# An antibody Fv against a bacterial MPN domain protein

The target is an MPN domain-containing protein from an Acidobacteriota bacterium, and the sequence used may be a single domain of it. The site consists of one face of a helix, with neighbouring loops and a little strand.

Target sequence: MIMLDGSAMSAIRRHAAAAYPQECCGALLGRADGRSRLVTAAWPLANTSQDDRQRRFTIGPRDYLNVEARALDEGVSLLGFYHSHPDAAAEPSQYDLLHAWPNIDYIIVSVVRAAPADVTCWRLRDDRVAFAREEIQWRPES

Starting Fv: VH: EVQLVESGGGLIQPGGSLRLSCVVSGFTISRYWMSWIRQAPGKGLEWVSVIDLRGMTLYADSVKGRFTISRDSSQNTLYLQMNSLRAEDTAVYYCARDRVGLDAWGQGTLVTVSS VL: DIQMTQSPSPLSASVGDRVTITCQASQDISKYLNWYQQKPGKAPKLLIHDANTLQAGVPSRFSGSGSGTDFTFTISSLQPEDIATYYCQQSYEFPYTFGGGTKVEIK

Predicted starting complex, target first:
Amino acid sequence: MIMLDGSAMSAIRRHAAAAYPQECCGALLGRADGRSRLVTAAWPLANTSQDDRQRRFTIGPRDYLNVEARALDEGVSLLGFYHSHPDAAAEPSQYDLLHAWPNIDYIIVSVVRAAPADVTCWRLRDDRVAFAREEIQWRPES
Amino acid sequence: EVQLVESGGGLIQPGGSLRLSCVVSGFTISRYWMSWIRQAPGKGLEWVSVIDLRGMTLYADSVKGRFTISRDSSQNTLYLQMNSLRAEDTAVYYCARDRVGLDAWGQGTLVTVSS
Amino acid sequence: DIQMTQSPSPLSASVGDRVTITCQASQDISKYLNWYQQKPGKAPKLLIHDANTLQAGVPSRFSGSGSGTDFTFTISSLQPEDIATYYCQQSYEFPYTFGGGTKVEIK
């Protein structure tokens, strides 16, 4: 189960709306305690996909490594990534599956006519064949 | 000064197993991505596996299911467990630190798989 | 996987010559291209990362340029100690992949 602070969810929603009609992406930072994960910050990342940026995103080794290094310096952990689906369901695509990192939460935000809508969370299965749905909650904005 | 020292290579028959070790000094291995890279005799370089800060691992398709990368942070040591070895696994195996690139390498250890 | 194609291979040149090695990626890899030097019997040594950034302690006669799919490595004035095989490597995505290498020899 993953929980987001209200400030983190608000940052994700603002980023998704501002990037519309393109996909945005970023990192989820916070702490894990056993199976519980608390996202306390969201750090925007540039979408470096070489294909259709409106429907695709990619997090490469350098972005991943840089986020991990920054997280270590700031005393937080990299918990996962988020990205937006403009005018599409908050469900992982085949492209998302092919480019997924293991042992990472993926939050998908649907954006309908520039307004953030559904939010889901997924993890890559150990066999890397499919995503499994994760329970997600967030606090209200303060 | 940064040093990486591989060991555990040798001659083995196909189907056999070996465990390579890489003892590191001058930095803490759990603070960096660590990779294994191999080089067949007279050939180029091939990336084999990586372990990140959190213990996430990735493997080249040619070794998935047969090789396992791991580390022991208390001994500052990286490992490569190699099972079901094949002739095409014959190579010098290097451990390397990945920071802005593979910026520190060991001297390599030779693994020869021959019947 | 991203294929990396190096040329020339091999290369012979005289001391003092300008040496140029090219590396082509099978897809756009932005600036995520590294260059390594490997002397006989030794491990590779990182010379240049991110296409054009020299590692500390690397002589200024070494340089790199390029982005996207086409990259160039240059030795402005070849020295005897530069006899080695040079490899490019992309770090854009896993699996990391290397070029086939360019062996530089003195005439």

The helix presents nonpolar and aromatic side chains (P61, Y64, L65, A69, L72) among charged ones (R62, E68, D73), while a nearby loop carries W101 and P102. Target residues have no prefix, H: and L: mark the antibody's heavy and light chains, and numbering is sequential along each chain.

All structures and binding effects here come from computational prediction, not measurement. Each mutant is made from the best design so far, called the baseline, and compared with it.

## CDR-H2 along the helix

H:L53F enlarges a leucine that rests against E68. The mutant ranks worse than the baseline. The phenylalanine keeps that contact and reaches A69, but neighbouring H:D52 loses its hydrogen bond to Y64, so the ring may nudge the loop out of position.

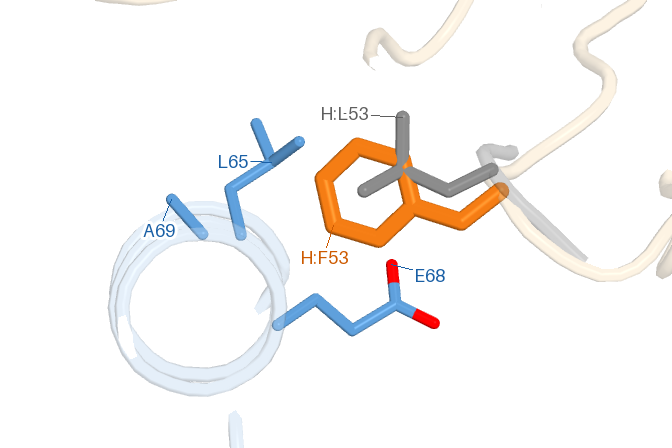
H:L53F beside L65, E68 and A69, with the old side chain gray, the new one orange and target residues blue. These views use one predicted model apiece and draw its polar contacts as dashes; the discussion ignores those that don't recur across predictions.

H:L53R gives a positive charge to the same position beside E68. This too is a predicted loss. The arginine lies against L72 without forming a salt bridge to E68, and H:D52 loses its bond to Y64 and its packing against E68. A nearby opposite charge does not guarantee a pair, and the compact leucine seems to fit better than either replacement.

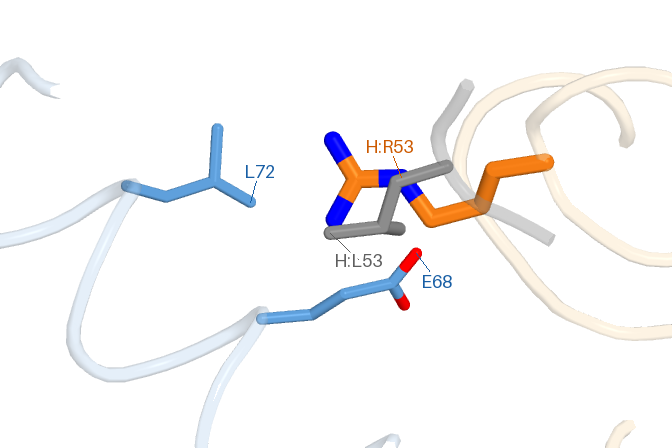
H:L53R with target residues E68 and L72.

## CDR-L3 near P61

L:Y96W enlarges an aromatic side chain that sits against P61. The mutant scores below the baseline. Tryptophan touches the same proline and finds no new partner; the contacts do not explain the drop.

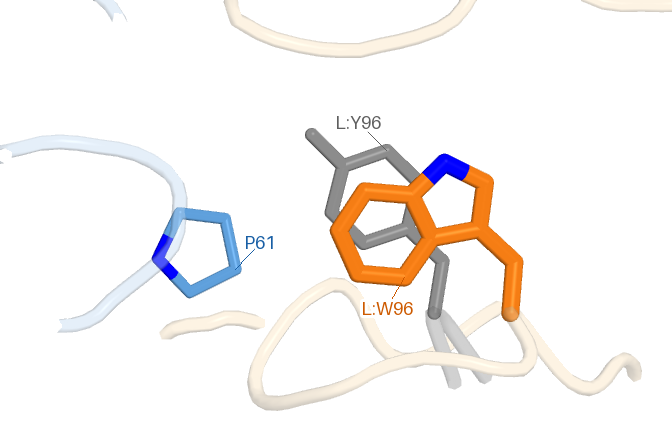
L:Y96W next to target residue P61.

L:Y92M replaces a tyrosine that only grazes T48, G60 and P61. The result is a poorer predicted binder. Methionine settles against T58, while in the other chain H:D52 loses its hydrogen bond to Y64, perhaps because the whole Fv shifts a little.

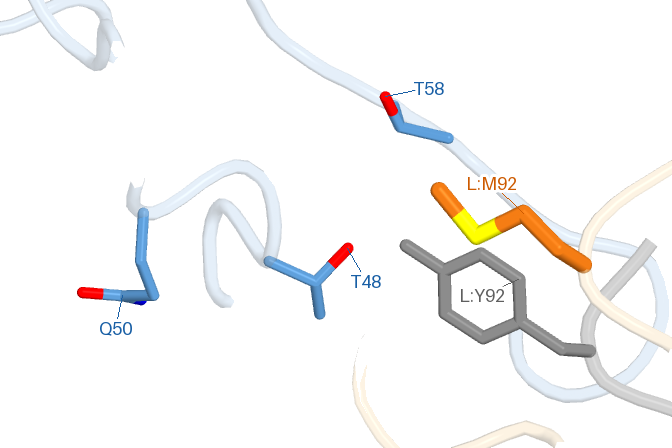
L:Y92M with target residues T48, Q50 and T58.

## The heavy-chain loops around L65 and W101

H:W33M replaces a CDR-H1 tryptophan that spans P61, Y64, L65 and W101 and hydrogen-bonds to E68. It is predicted to bind far worse. Methionine retains only L65, and H:L58 comes away from W101 and P102. A thin, flexible chain probably cannot stand in for the indole's broad face and hydrogen-bond donor.

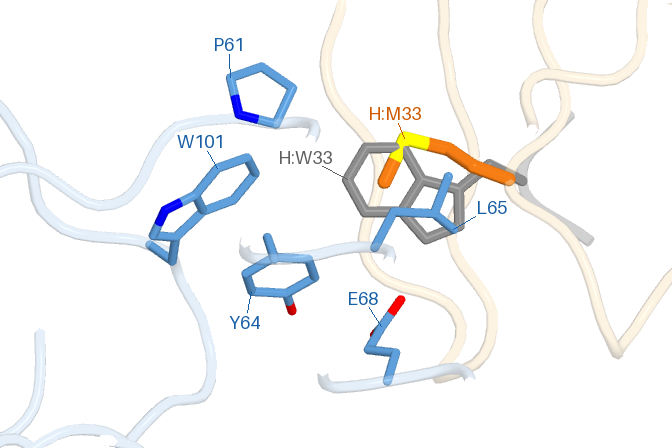
H:W33M among target residues P61, Y64, L65, E68 and W101.

H:R99E reverses the charge of a CDR-H3 residue in glancing contact with L65. The mutant scores above the starting design and becomes the baseline. The glutamate merely brushes R62 and L65, so the likely benefit is electrostatic: an acid suits the surroundings of R62 better than another arginine does.

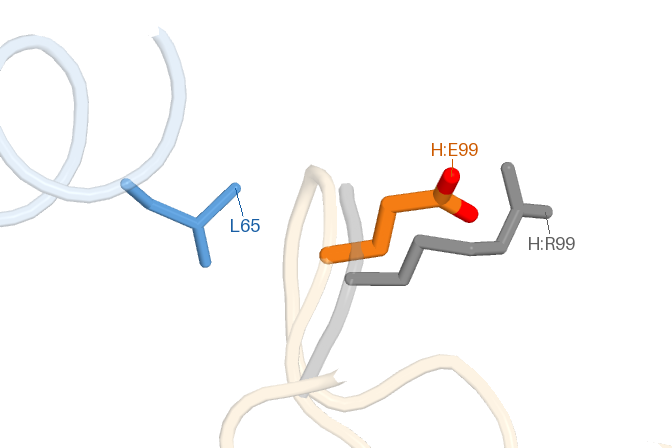
H:R99E near target residue L65.

H:L58T puts a smaller, polar side chain where a CDR-H2 leucine leans on W101 and P102. The predicted loss is large, and leucine stays. The mutant cannot be placed reliably on the target, so its contacts are unknown. Loss of nonpolar cover over the tryptophan and proline is a plausible cause.

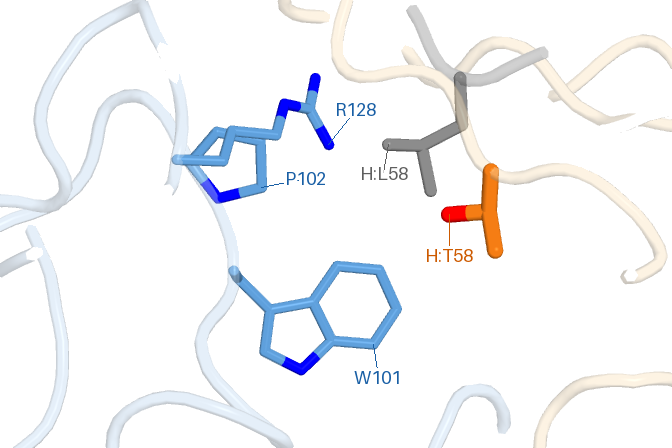
H:L58T with target residues W101, P102 and R128.

## CDR-H2 around Y64 and E68

H:D52L removes an aspartate that hydrogen-bonds to Y64 and presses against the likewise negative E68. The mutant ranks better, and the mutation joins H:R99E in the baseline. Leucine lies against Y64, H:L53 gains L65 and A69, and H:R54 gains a backbone hydrogen bond to E68. In exchange, H:W33 leaves W101, and H:R54 gives up its hydrogen bond to Y64 and salt bridge to E68. Relief of repulsion and closer nonpolar packing appear to outweigh these losses.

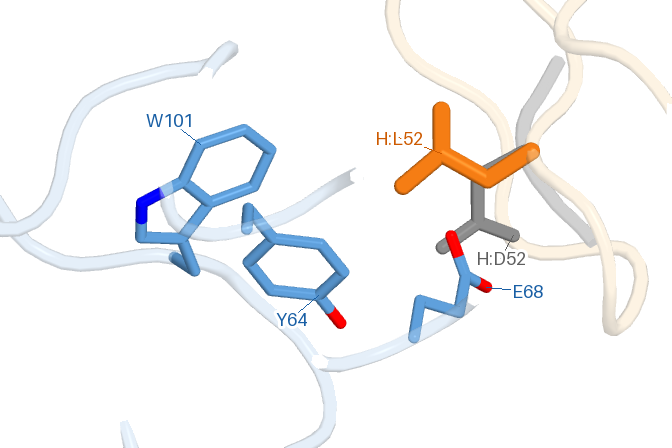
H:D52L with target residues Y64, E68 and W101.

H:R54Q neutralizes an arginine that now has a hydrogen bond to S77 as well as its backbone bond to E68. This is a predicted gain and is carried forward. Glutamine keeps the backbone bond, nestles against E68, S77 and L78, and hydrogen-bonds to the L78 backbone, although H:M56 loses touch with Y64. The shorter amide seems to have a suitable reach for the strand.

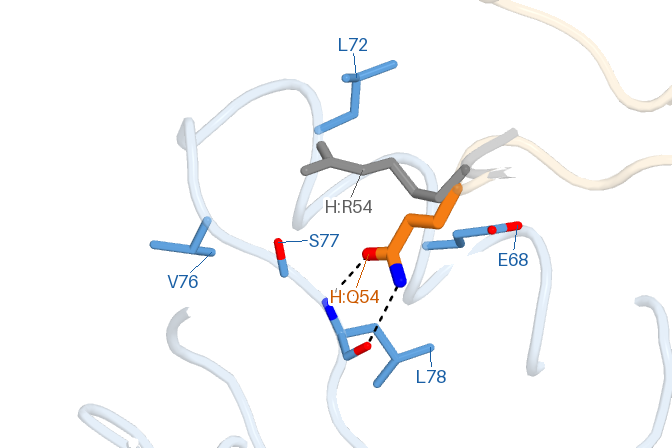
H:R54Q among target residues E68, L72, V76, S77 and L78.

## CDR-L1 at R62

L:Y32W widens an aromatic side chain lying against R62. The mutant ranks about level with the baseline, which keeps tyrosine. Tryptophan makes the same contact, suggesting that either ring offers the arginine enough surface. The positive L:K31 is no longer close to R62, without evident benefit.

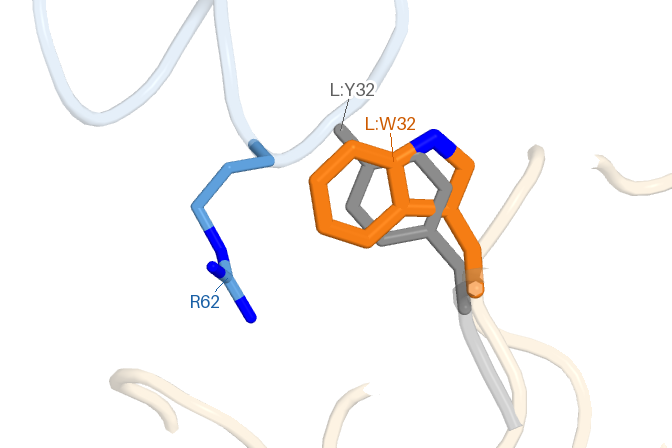
L:Y32W beside target residue R62.

## The heavy chain across the helix and strand

H:W33V puts a small branched residue in place of the tryptophan, which in this baseline covers P61, Y64 and L65 and bonds to E68. The mutant is a poorer predicted binder. Like methionine, valine holds only L65; H:L53 also slips off L65, and H:V100 stops packing against R62. Hydrophobicity alone appears insufficient here.

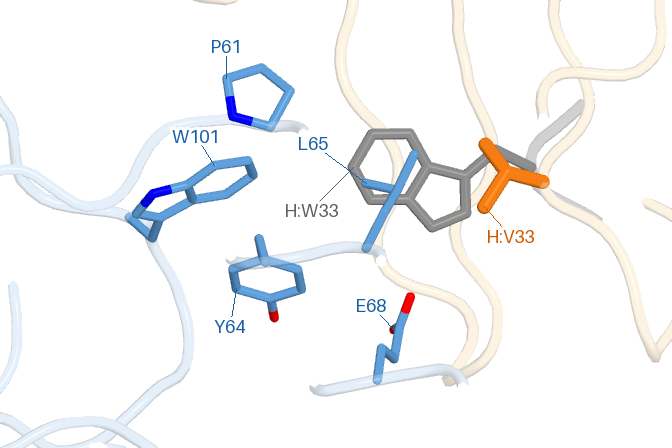
H:W33V among target residues P61, Y64, L65, E68 and W101.

H:L52Y exchanges the leucine resting on Y64 for an aromatic ring. It scores far below the baseline. Tyrosine reaches E68 and W101 as well as Y64, but H:M56 loses P102. The added contacts may reflect crowding in a space that leucine fills adequately.

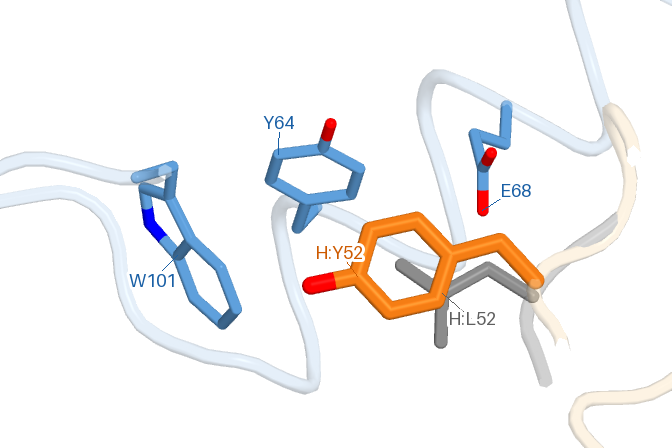
H:L52Y with target residues Y64, E68 and W101.

H:V100Y enlarges a CDR-H3 valine that touches R62 and makes a backbone hydrogen bond to it. Predicted binding is essentially unchanged, and valine remains. Tyrosine still lies against R62 but lacks the hydrogen bond; its broader surface may make up the difference.

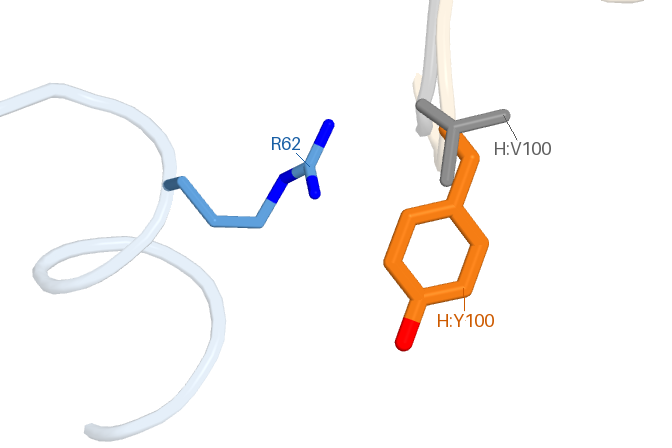
H:V100Y next to target residue R62.

H:Q54W replaces the glutamine that fits against E68, S77 and L78 and bonds to the strand backbone. The mutant ranks far worse. Tryptophan keeps the E68 contacts and reaches L72 but abandons S77 and L78, and a new hydrogen bond from L:Y92 to Q50 does not compensate. As the comparison with arginine suggests, fit to the strand probably matters more than size.

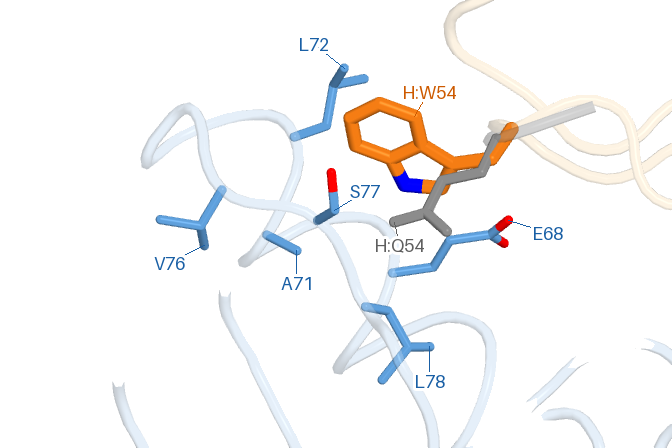
H:Q54W among target residues E68, A71, L72, V76, S77 and L78.

## The interface as a whole

The best design carries H:D52L, H:R54Q and H:R99E, with the light chain unchanged. It is predicted to bind far better than the starting Fv, and its interface is modelled with confidence.

Final Fv: VH: EVQLVESGGGLIQPGGSLRLSCVVSGFTISRYWMSWIRQAPGKGLEWVSVILLQGMTLYADSVKGRFTISRDSSQNTLYLQMNSLRAEDTAVYYCARDEVGLDAWGQGTLVTVSS VL: DIQMTQSPSPLSASVGDRVTITCQASQDISKYLNWYQQKPGKAPKLLIHDANTLQAGVPSRFSGSGSGTDFTFTISSLQPEDIATYYCQQSYEFPYTFGGGTKVEIK

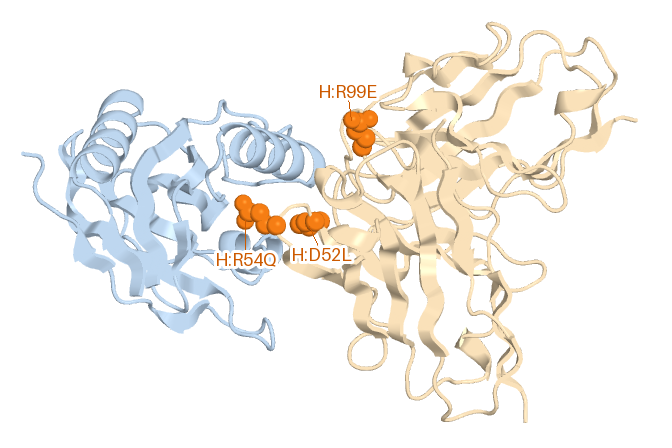
The final complex, with the target pale blue, the binder pale orange and side chains that differ from the start as orange spheres.

The predictions favor a closely fitted, largely nonpolar surface over the helix. H:W33 supplies a broad ring and a hydrogen bond to E68, flanked by the medium-sized aliphatic H:L52 and H:L53. On either side, the amide of H:Q54 meets the L78 backbone, and nonpolar H:L58 covers W101 and P102.

Near P61 and R62, the favored design offers rings and acids. L:F94 and L:Y96 meet P61, L:Y32 lies against R62, L:D50 pairs with that arginine, and H:E99 sits nearby. At the helix's other end, H:R31 touches L72 and pairs with D73. The roles of L:F94, L:D50 and H:R31 rest on modelled contacts alone.

The predictions argue against shrinking H:W33 or H:L58, placing an acid against E68, or keeping arginine at heavy-chain positions 54 and 99. They also discourage extra bulk at heavy-chain positions 52 to 54, and none of the larger aromatic replacements tried elsewhere brings a predicted gain.